How a Nanobody Meets a WYL Domain-Containing Protein

The target is a WYL domain-containing protein from an unclassified Geomicrobium, and the sequence used here may be only one domain of it. The binder is a nanobody. Every structure and every binding effect described below is computed, not measured in a laboratory. Residues in both chains are numbered straight along the sequence.

Target sequence: MLYALRQSLEKRRRVQIIYQAKSGKLTQRDVTVYRLNDVDVIVWCHMKGAVRTLKQTNILAVEDTRSSTS

Starting binder sequence: QVQLQESGGGLVQAGGSLRLSCAASGQTYSIAYAGWFRQAPGKEREFVALIRWSGLRAYYADSVQGRFTISRDNAETTVYLQMNSLKPEDTAVYYCAALAVDPSRDSPSETYWGQGTQVTVSS

Computed backbone of the complex, before any changes:
């Protein structure tokens, strides 16, 4: 998981994440990582066209979108 | 609309194994991910495992990695959690969850939960 986030940051790759919001709701988000620290991930949310700060512990899955379609 | 029904919980001794099942029904074509969460008394619900509906890639919490395996049967729309090397700390109510994505809706993603199944691991 952290490897895929780091790859998004370093290579500017779009990734699909599954994120658990505080409400418990699971969300599927198409993002590119701008900044990665120990507790947070700062991303560009492609669907919303906005920057978001996400908690790393709430990221449940990370997929490279190319690998899911080939 | 997706309905989830768990089964397979019970009492098992430490070191034992148990297999949970989660049957999905309704608009199952819309499921993108399914998984398992658990909640012990006095604790918050915690992530256990998640599987991508297409392609079957699986993700696990660190606490269960190497001991638990999530899988699904495409023909039956059923998600399984094989739990091996069980510990008393695994005692919890286990909930099945599904993330459904349907872009034709006003709310294009929805989360569905089952009612839970009790797993008790005795020492």
């Amino acid at each position: 998981m952290l490897y895929a986030l780091r790859q998004s940051l370093e290579k500017r790759r779009r990734v699909q994440i599954i994120y658990q919001a505080k409400s418990g709701k699971l969300t599927q988000r198409d993002v590119t990582v701008y900044r990665l620290n120990d507790v947070d991930v700062i991303v560009w949310c492609h669907m919303k066209g906005a920057v978001r700060t996400l908690k790393q512990t709430n990221i449940l899955a990370v997929e490279d979108t190319r690998s899911s379609t080939s | 609309q997706v309905q989830l029904q768990e089964s397979g919980g019970g009492l098992v001794q430490a070191g034992g194994s148990l297999r949970l099942s989660c049957a999905a029904s309704g608009q199952t074509y819309s499921i993108a991910y399914a998984g398992w969460f658990r909640q012990a008394p006095g604790k918050e619900r915690e992530f256990v495992a998640l599987i991508r509906w297409s392609g079957l890639r699986a993700y696990y919490a660190d606490s269960v990695q190497g001991r638990f395996t999530i899988s699904r049967d495409n023909a039956e729309t059923t998600v399984y959690l094989q739990m091996n090397s069980l510990k008393p700390e695994d005692t919890a109510v286990y909930y099945c969850a599904a993330l459904a994505v349907d872009p034709s809706r006003d709310s294009p993603s929805e989360t569905y939960w089952g009612q839970g199944t009790q797993v008790t691991v005795s020492s």

The starting nanobody is modelled against two stretches of target strand, roughly residues 16 to 28 and 60 to 63. Its centre is greasy: binder Tyr33, Leu50 and Leu99 lie against the target's Ile18, Leu99 also reaches Leu26, and framework residues Phe37 and Phe47 cover Leu60. One side is charged, with binder Arg52 and Arg57 both paired to the target's Glu63. Binder Tyr59 rests on Ala61 and hydrogen-bonds to Glu63 and to the backbone of Val62. Binder Thr111 covers Lys25 and Leu26 and hydrogen-bonds to the backbone of Leu26. This design is the first lead.

Imagine a version of this binder that differs from the current lead only by Arg52→Gly/Arg57→Asn. How would its affinity for the target compare? Both arginines form salt bridges with the target's Glu63, and Arg52 also lies against it.

Lower predicted affinity than the lead, which stays in place. Gly52 touches nothing steadily, while Asn57 keeps a hydrogen bond to Glu63 and binder Tyr33 gains one. A likely reason is that removing both positive charges at once leaves the acidic Glu63 poorly answered.

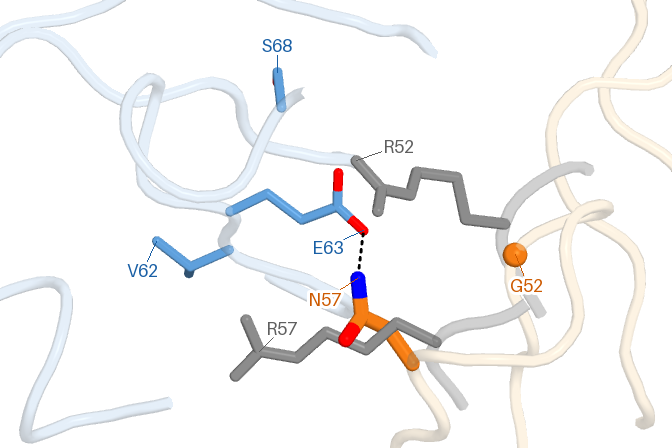
Close-up of Arg57→Asn and Arg52→Gly near the target's Val62, Glu63 and Ser68, with the old side chains gray, the new ones orange and the target's residues blue. Dashes in these pictures mark polar contacts in a single prediction; the text counts only contacts that most of the models share.

Is this binder improved by Arg57→Leu/Leu99→Tyr? In the lead, Arg57 pairs with the target's Glu63, and Leu99 nestles against Ile18 and Leu26.

It appears not; predicted binding worsens, and the lead is kept. Tyr99 spreads over Ile18, Leu26, Thr27 and Gln28, and Leu57 still lies against Glu63 but without a charge to offer it. Elsewhere, Tyr33 gains a hydrogen bond to Glu63 and Leu50 reaches Leu60. With so many contacts gained, the contacts alone do not explain the decline.

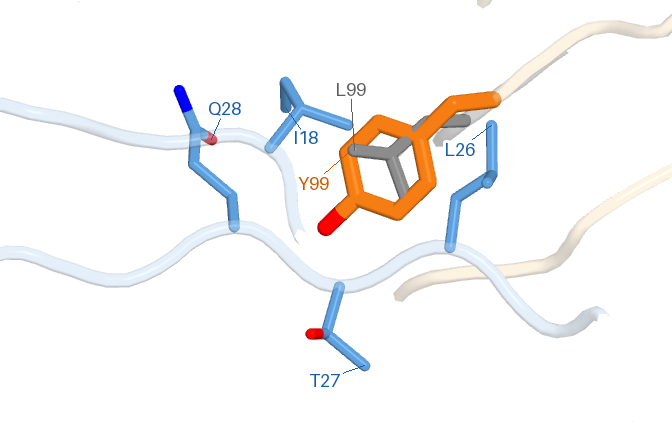
Close-up of Leu99→Tyr beside the target's Ile18, Leu26, Thr27 and Gln28.

Is predicted binding better after Tyr33→His/Leu99→Tyr, or not? Tyr33 sits on the target's Ile18, and Leu99 covers Ile18 and Leu26.

Not. It's far worse, and the lead does not change. The model cannot place this candidate reliably, so no new contacts can be read. Histidine is smaller and more polar than tyrosine, which may suit the greasy Ile18 less well, though the two mutations cannot be separated here.

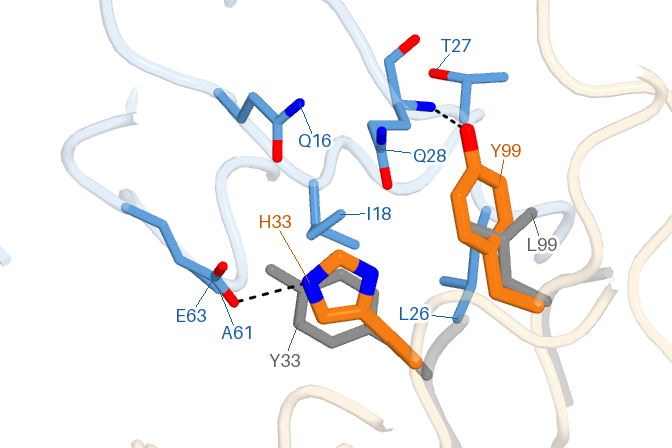
Close-up of Leu99→Tyr and Tyr33→His, with the target's Ile18, Leu26, Ala61 and Glu63 among the residues drawn.

I would be grateful to learn whether the Arg57→Lys/Leu99→Ser variant is expected to keep, gain or lose binding to the target. Arg57 holds a salt bridge to Glu63; Leu99 fills the space by Ile18 and Leu26.

Likely to lose binding, and by a large margin; the lead stands. No dependable arrangement emerges at either position. Lysine preserves the positive charge, so suspicion falls more on serine, which is probably too small and polar for a greasy site, but this pair does not prove it.

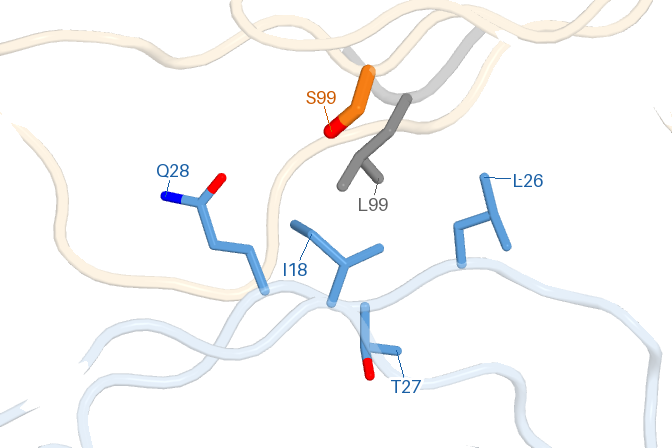
Close-up of Leu99→Ser beside the target's Ile18, Leu26, Thr27 and Gln28.

Were the binder to carry Leu50→Arg/Tyr59→Phe, how would it fare against the target relative to the current lead? Leu50 rests on Ile18. Tyr59 lies on Ala61 and hydrogen-bonds to Glu63 and to the backbone of Val62.

Likely far worse than the lead, which is retained. The predicted placement is too uncertain to give contacts. Phenylalanine keeps the ring but lacks the hydroxyl, so the loss of Tyr59's hydrogen bonds may contribute; how much belongs to Arg50 is unknown.

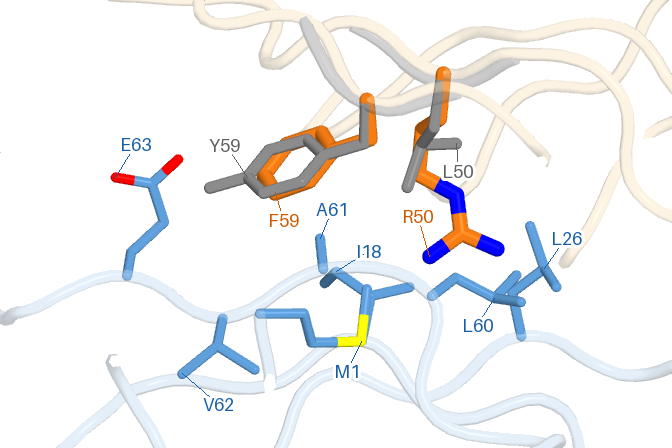
Close-up of Tyr59→Phe and Leu50→Arg, the variant laid onto the earlier design's pose, with the target's Ile18, Ala61, Val62 and Glu63 among the residues drawn.

Imagine a version that differs from the current lead only by Tyr59→Leu/Leu99→Val. How would its affinity compare? Tyr59 combines contact with Ala61 and hydrogen bonds to Glu63 and the Val62 backbone, while Leu99 covers Ile18 and Leu26.

Far lower predicted affinity than the lead, which is unchanged. Neither new residue can be positioned with confidence. Leucine's side chain cannot form hydrogen bonds, a plausible handicap at 59. Valine is greasy but shorter than leucine, and its share of the damage is not isolated.

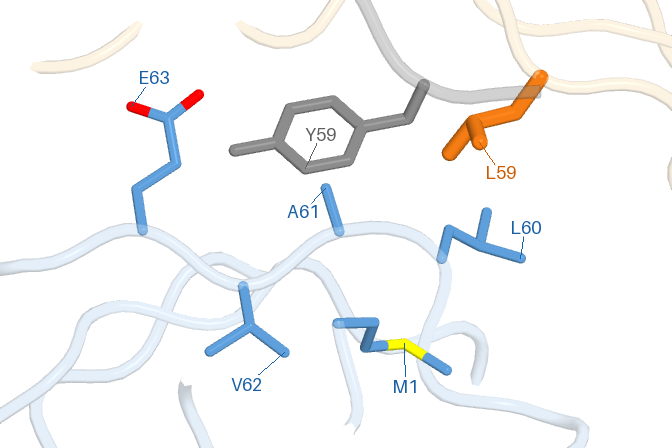
Close-up of Tyr59→Leu near the target's Met1, Leu60, Ala61, Val62 and Glu63.

Is this binder improved by Arg57→Asn/Thr111→Ile? Arg57 pairs with Glu63. Thr111 touches Lys25 and Leu26 and hydrogen-bonds to the Leu26 backbone.

It appears not; predicted binding worsens greatly, and the lead remains. The new contacts are unresolved. Isoleucine resembles threonine in shape but has no hydroxyl, so losing the bond to the Leu26 backbone may matter. Asn57 changes at the same time, so the blame stays shared.

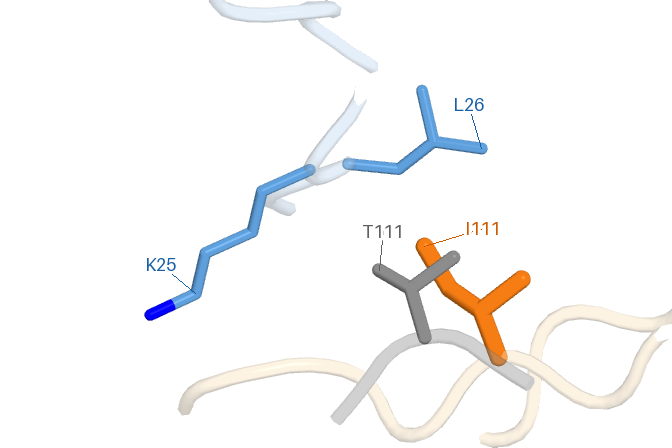
Close-up of Thr111→Ile beside the target's Lys25 and Leu26.

Is predicted binding better after Tyr33→Leu/Tyr59→Gln, or not? Tyr33 covers Ile18; Tyr59 covers Ala61 and hydrogen-bonds to Glu63 and the Val62 backbone.

Not. It's worse, and the lead holds. The model gives no trustworthy contacts for either replacement. Glutamine can hydrogen-bond but has no aromatic ring, which suggests that position 59 needs the ring as well as the polar group. The effect of Leu33 cannot be told apart.

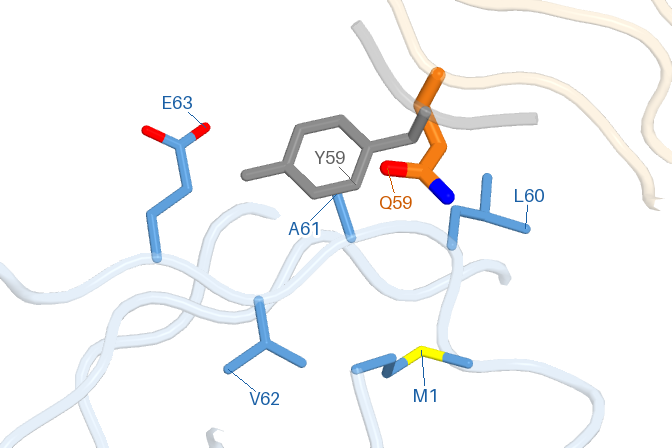
Close-up of Tyr59→Gln near the target's Met1, Leu60, Ala61, Val62 and Glu63.

I would be grateful to learn whether the Leu50→Lys/Arg57→Gln variant is expected to keep, gain or lose binding. Leu50 sits against the target's Ile18, and Arg57 pairs with Glu63.

Likely to lose binding, again by a large margin, so the lead is kept. Its docking is not settled enough to describe contacts. Lysine puts a charge where leucine met greasy Ile18, a probable mismatch, although Gln57 also gives up a charge.

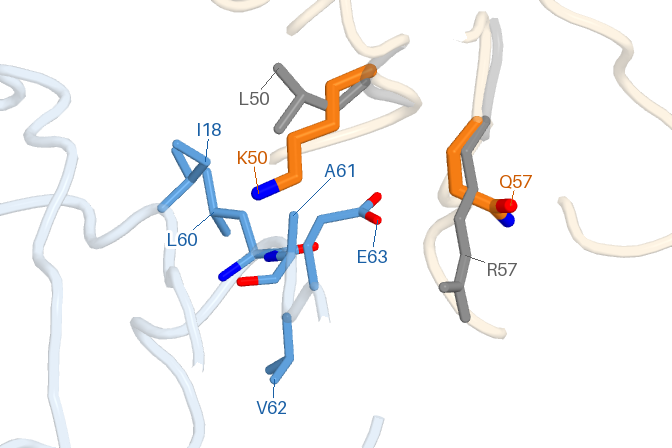
Close-up of Leu50→Lys and Arg57→Gln, the variant laid onto the earlier design's pose, near the target's Ile18, Leu60, Ala61, Val62 and Glu63.

Were the binder to carry Gly55→Ser/Ser109→Asp, how would it fare relative to the current lead? Gly55 has no steady contact with the target, and Ser109 only grazes Lys25.

Likely better than the lead, so this candidate becomes the new lead. Ser55 still has no steady partner, but Asp109 hydrogen-bonds to the backbone of the target's Gln28. The longer, acidic side chain probably gains a hold that serine lacked, though Ser55 arrives with it and may play a part.

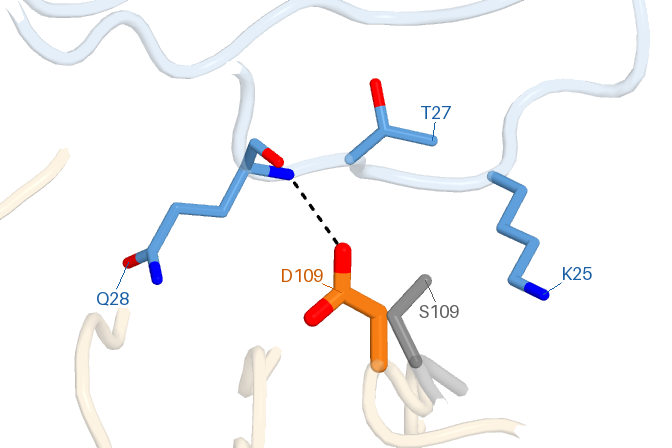
Close-up of Ser109→Asp beside the target's Lys25, Thr27 and Gln28.

Imagine a version that differs from the current lead only by Arg52→Asn/Ser104→Asn. How would its affinity compare? Arg52 forms a salt bridge with Glu63 and also lies against Ser68; Ser104 touches nothing steadily.

Higher predicted affinity than the lead, and both mutations are carried forward. Asn52 hydrogen-bonds to Glu63, as Tyr33 now does, and Tyr59 also comes to rest on it. Val101 reaches Gln28. Arg57 loses its salt bridge, yet the prediction still improves. Perhaps the smaller, uncharged asparagine lets several residues share Glu63; Asn104 makes no steady contact that would explain a role.

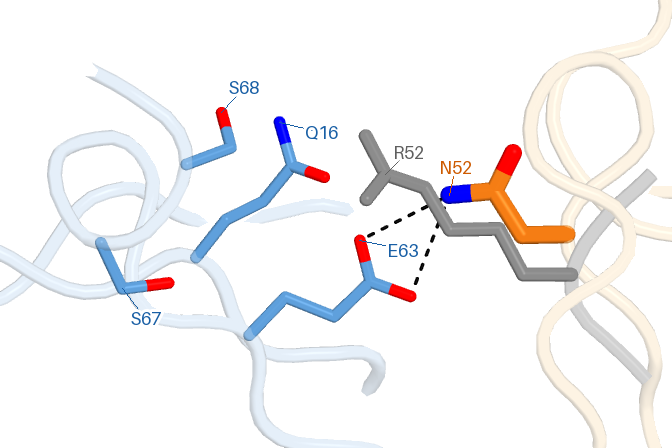
Close-up of Arg52→Asn near the target's Gln16, Glu63, Ser67 and Ser68.

Is this binder improved by Asp106→Arg/Ser107→Lys? Neither Asp106 nor Ser107 has a steady contact with the target.

It appears so: predicted binding improves, and this candidate becomes the lead. Arg106 and Lys107 make no steady contact either. Their neighbour Arg105 gains a hydrogen bond to the backbone of Gln28, but whether that accounts for the gain is unclear from the contacts.

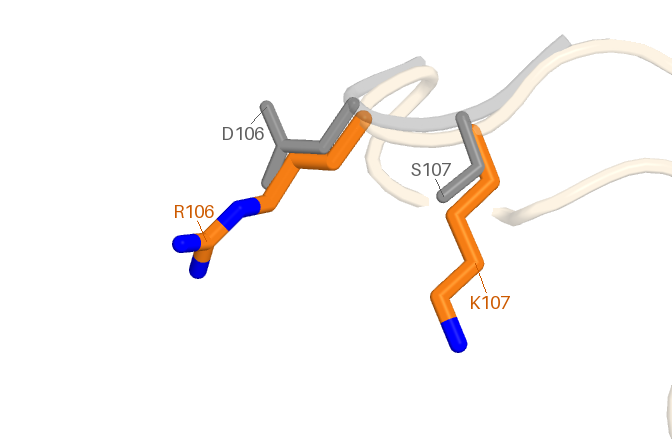
Close-up of Asp106→Arg and Ser107→Lys, with no target residue close enough to be drawn.

Is predicted binding better after Ser55→His/Asp109→Leu, or not? Ser55 only brushes Glu63. Asp109 lies against Thr27 and hydrogen-bonds to the Gln28 backbone.

Not. It's worse, and the lead stays. His55 gains a hydrogen bond to Glu63, and Leu109 covers Thr27 and Gln28. Contacts slip elsewhere: Phe37 leaves Gln20, Leu99 leaves Thr27 and Val101 leaves Gln28. Leucine cannot replace aspartate's hydrogen bond, which may be part of the cost.

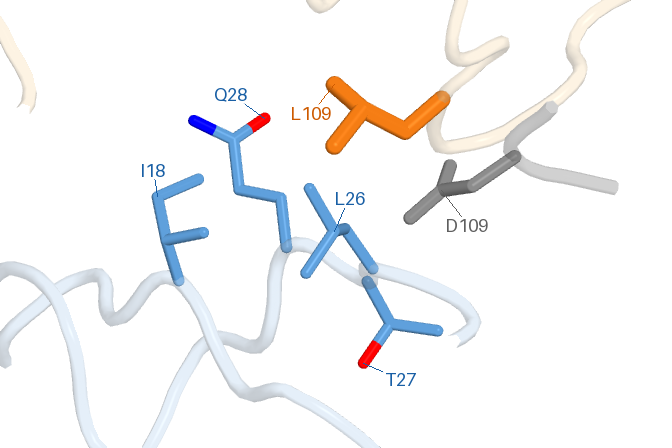
Close-up of Asp109→Leu beside the target's Ile18, Leu26, Thr27 and Gln28.

I would be grateful to learn whether the Asn52→Arg/Asp109→Ser variant is expected to keep, gain or lose binding. Asn52 hydrogen-bonds to Glu63; Asp109 touches Thr27 and hydrogen-bonds to the Gln28 backbone.

Likely to lose binding, so the lead stands. Arg52 regains a salt bridge to Glu63, but Tyr33 loses its hydrogen bond there and Tyr59 its packing. Phe37 leaves Gln20, and Ser109 merely skims Lys25 and Leu26. Serine is probably too short to do aspartate's work, and the restored charge pair does not make up the difference.

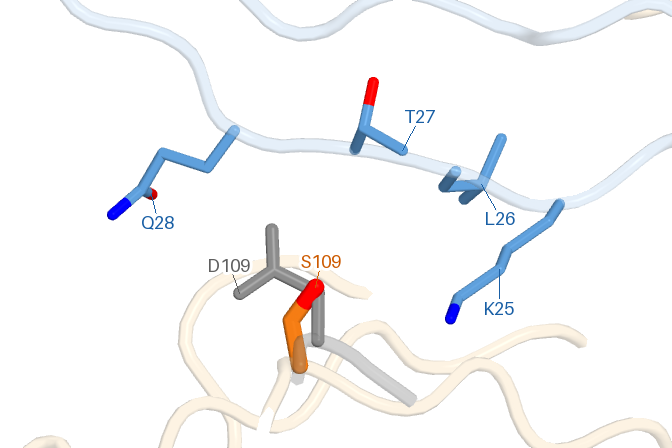
Close-up of Asp109→Ser beside the target's Lys25, Leu26, Thr27 and Gln28.

Were the binder to carry Tyr33→Arg/Asn52→Tyr, how would it fare relative to the current lead? Tyr33 rests on Ile18 and hydrogen-bonds to Glu63, where Asn52 bonds too.

Likely far worse than the lead, which does not change. The model offers no firm position for either side chain. Arginine's charge could suit Glu63 but probably not greasy Ile18, whereas tyrosine serves both. The bulkier Tyr52 may also do harm.

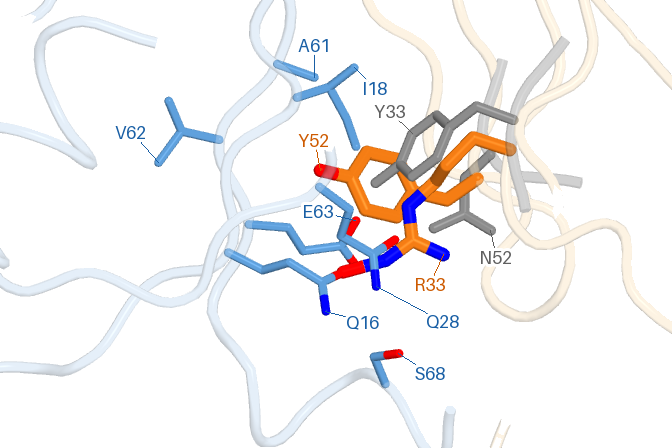
Close-up of Tyr33→Arg and Asn52→Tyr, with the target's Ile18, Ala61, Glu63 and Ser68 among the residues drawn.

Imagine a version that differs from the current lead only by Ser54→Arg/Pro103→Arg. How would its affinity compare? Neither Ser54 nor Pro103 steadily touches the target.

Comparable predicted affinity, roughly unchanged, so the lead is retained. The new arginines find no steady partners, which fits the flat result. Arg105 loses its hydrogen bond to the Gln28 backbone without a visible penalty, so that bond may carry little weight.

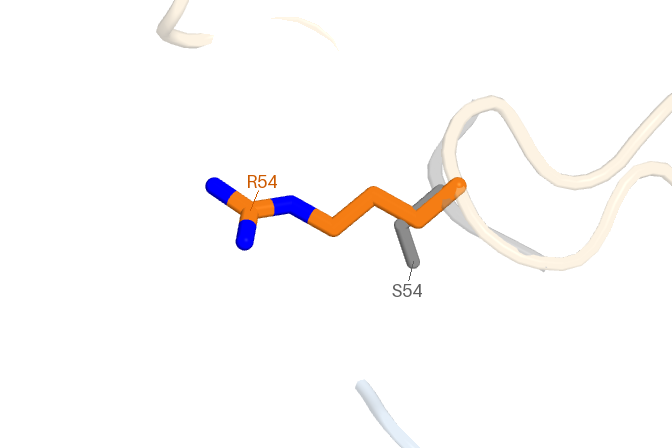
Close-up of Ser54→Arg, with no target residue close enough to be drawn.

Is this binder improved by Leu99→Met/Thr111→Lys? Leu99 covers Ile18, Leu26 and Thr27. Thr111 rests on Leu26 and hydrogen-bonds to its backbone.

It appears not; predicted binding worsens greatly, and the lead is kept. The contacts of both replacements remain undetermined. Lysine brings a long, positive side chain close to the target's own Lys25, a likely source of repulsion. Methionine is greasy like leucine, but its effect is not isolated.

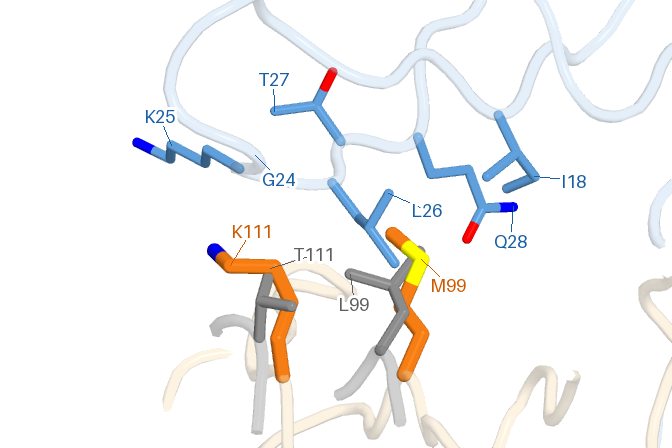
Close-up of Leu99→Met and Thr111→Lys, with the target's Ile18, Lys25, Leu26 and Thr27 among the residues drawn.

Is predicted binding better after Leu99→Ala/Asp109→Ser, or not? Leu99 spans Ile18, Leu26 and Thr27, while Asp109 touches Thr27 and bonds to the Gln28 backbone.

Not. It's far worse, and the lead survives. The binder shifts on the target. Ala99 keeps only Leu26, and Ser109 hydrogen-bonds to Lys25 through its own backbone. Tyr33 moves onto Glu63, Lys107 onto Met47 and Pro108 onto Gln28, while Val101 and Arg105 lose their contacts. Alanine is probably too small to fill leucine's place.

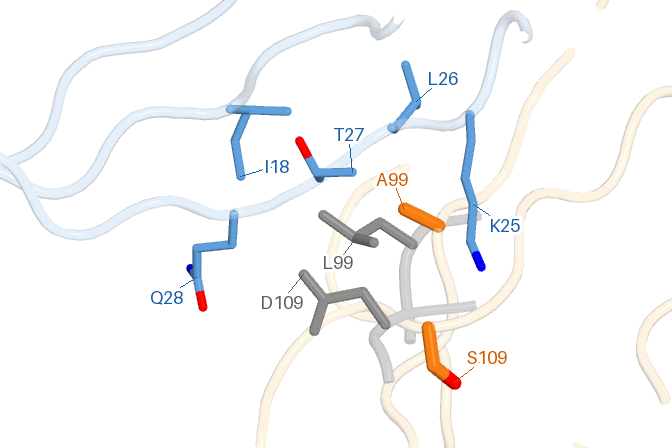
Close-up of Leu99→Ala and Asp109→Ser beside the target's Ile18, Lys25, Leu26, Thr27 and Gln28.

The best design overall is therefore the lead that carries Gly55→Ser/Ser109→Asp, Arg52→Asn/Ser104→Asn and Asp106→Arg/Ser107→Lys. It is predicted to bind far better than the starting nanobody, with moderate confidence in its modelled interface.

Final binder sequence: QVQLQESGGGLVQAGGSLRLSCAASGQTYSIAYAGWFRQAPGKEREFVALINWSSLRAYYADSVQGRFTISRDNAETTVYLQMNSLKPEDTAVYYCAALAVDPNRRKPDETYWGQGTQVTVSS

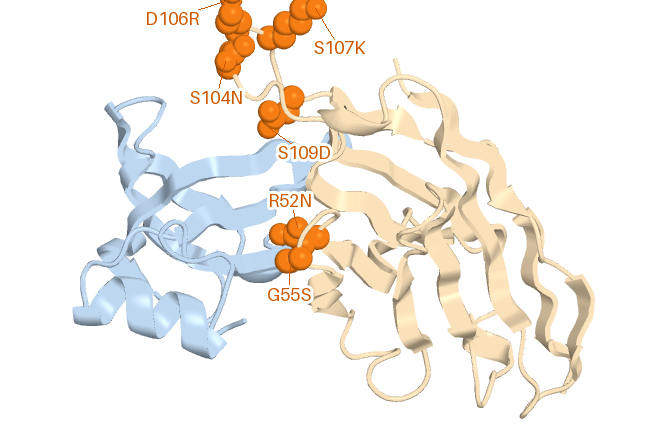
The whole final complex, with the target pale blue, the binder pale orange and the side chains that differ from the start shown as orange spheres.

What does this target want from a binder? The predictions favor a greasy centre over Ile18 and Leu26, with leucine at binder positions 50 and 99. Charged replacements at 50, and larger, smaller or more polar ones at 99, all appear in weaker candidates, though always beside a second mutation. Tyrosine is favored at 33 and 59, where a ring and a hydroxyl can serve greasy neighbours and Glu63 together. Threonine is favored at 111, small enough to sit on Leu26 and able to bond to its backbone.

Near Glu63, more charge is not automatically better. Asparagine at 52 is favored over arginine in this setting, while glycine and tyrosine there accompany losses. Arginine at 57 is best kept, since every replacement tried coincides with a decline, but each was paired with another change. At 109, aspartate is favored for its bond to the Gln28 backbone; serine and leucine do less well in the combinations tried. Positions 54 and 103 seem tolerant, and the gain that came with Arg106 and Lys107 is worth keeping even though their contacts do not explain it.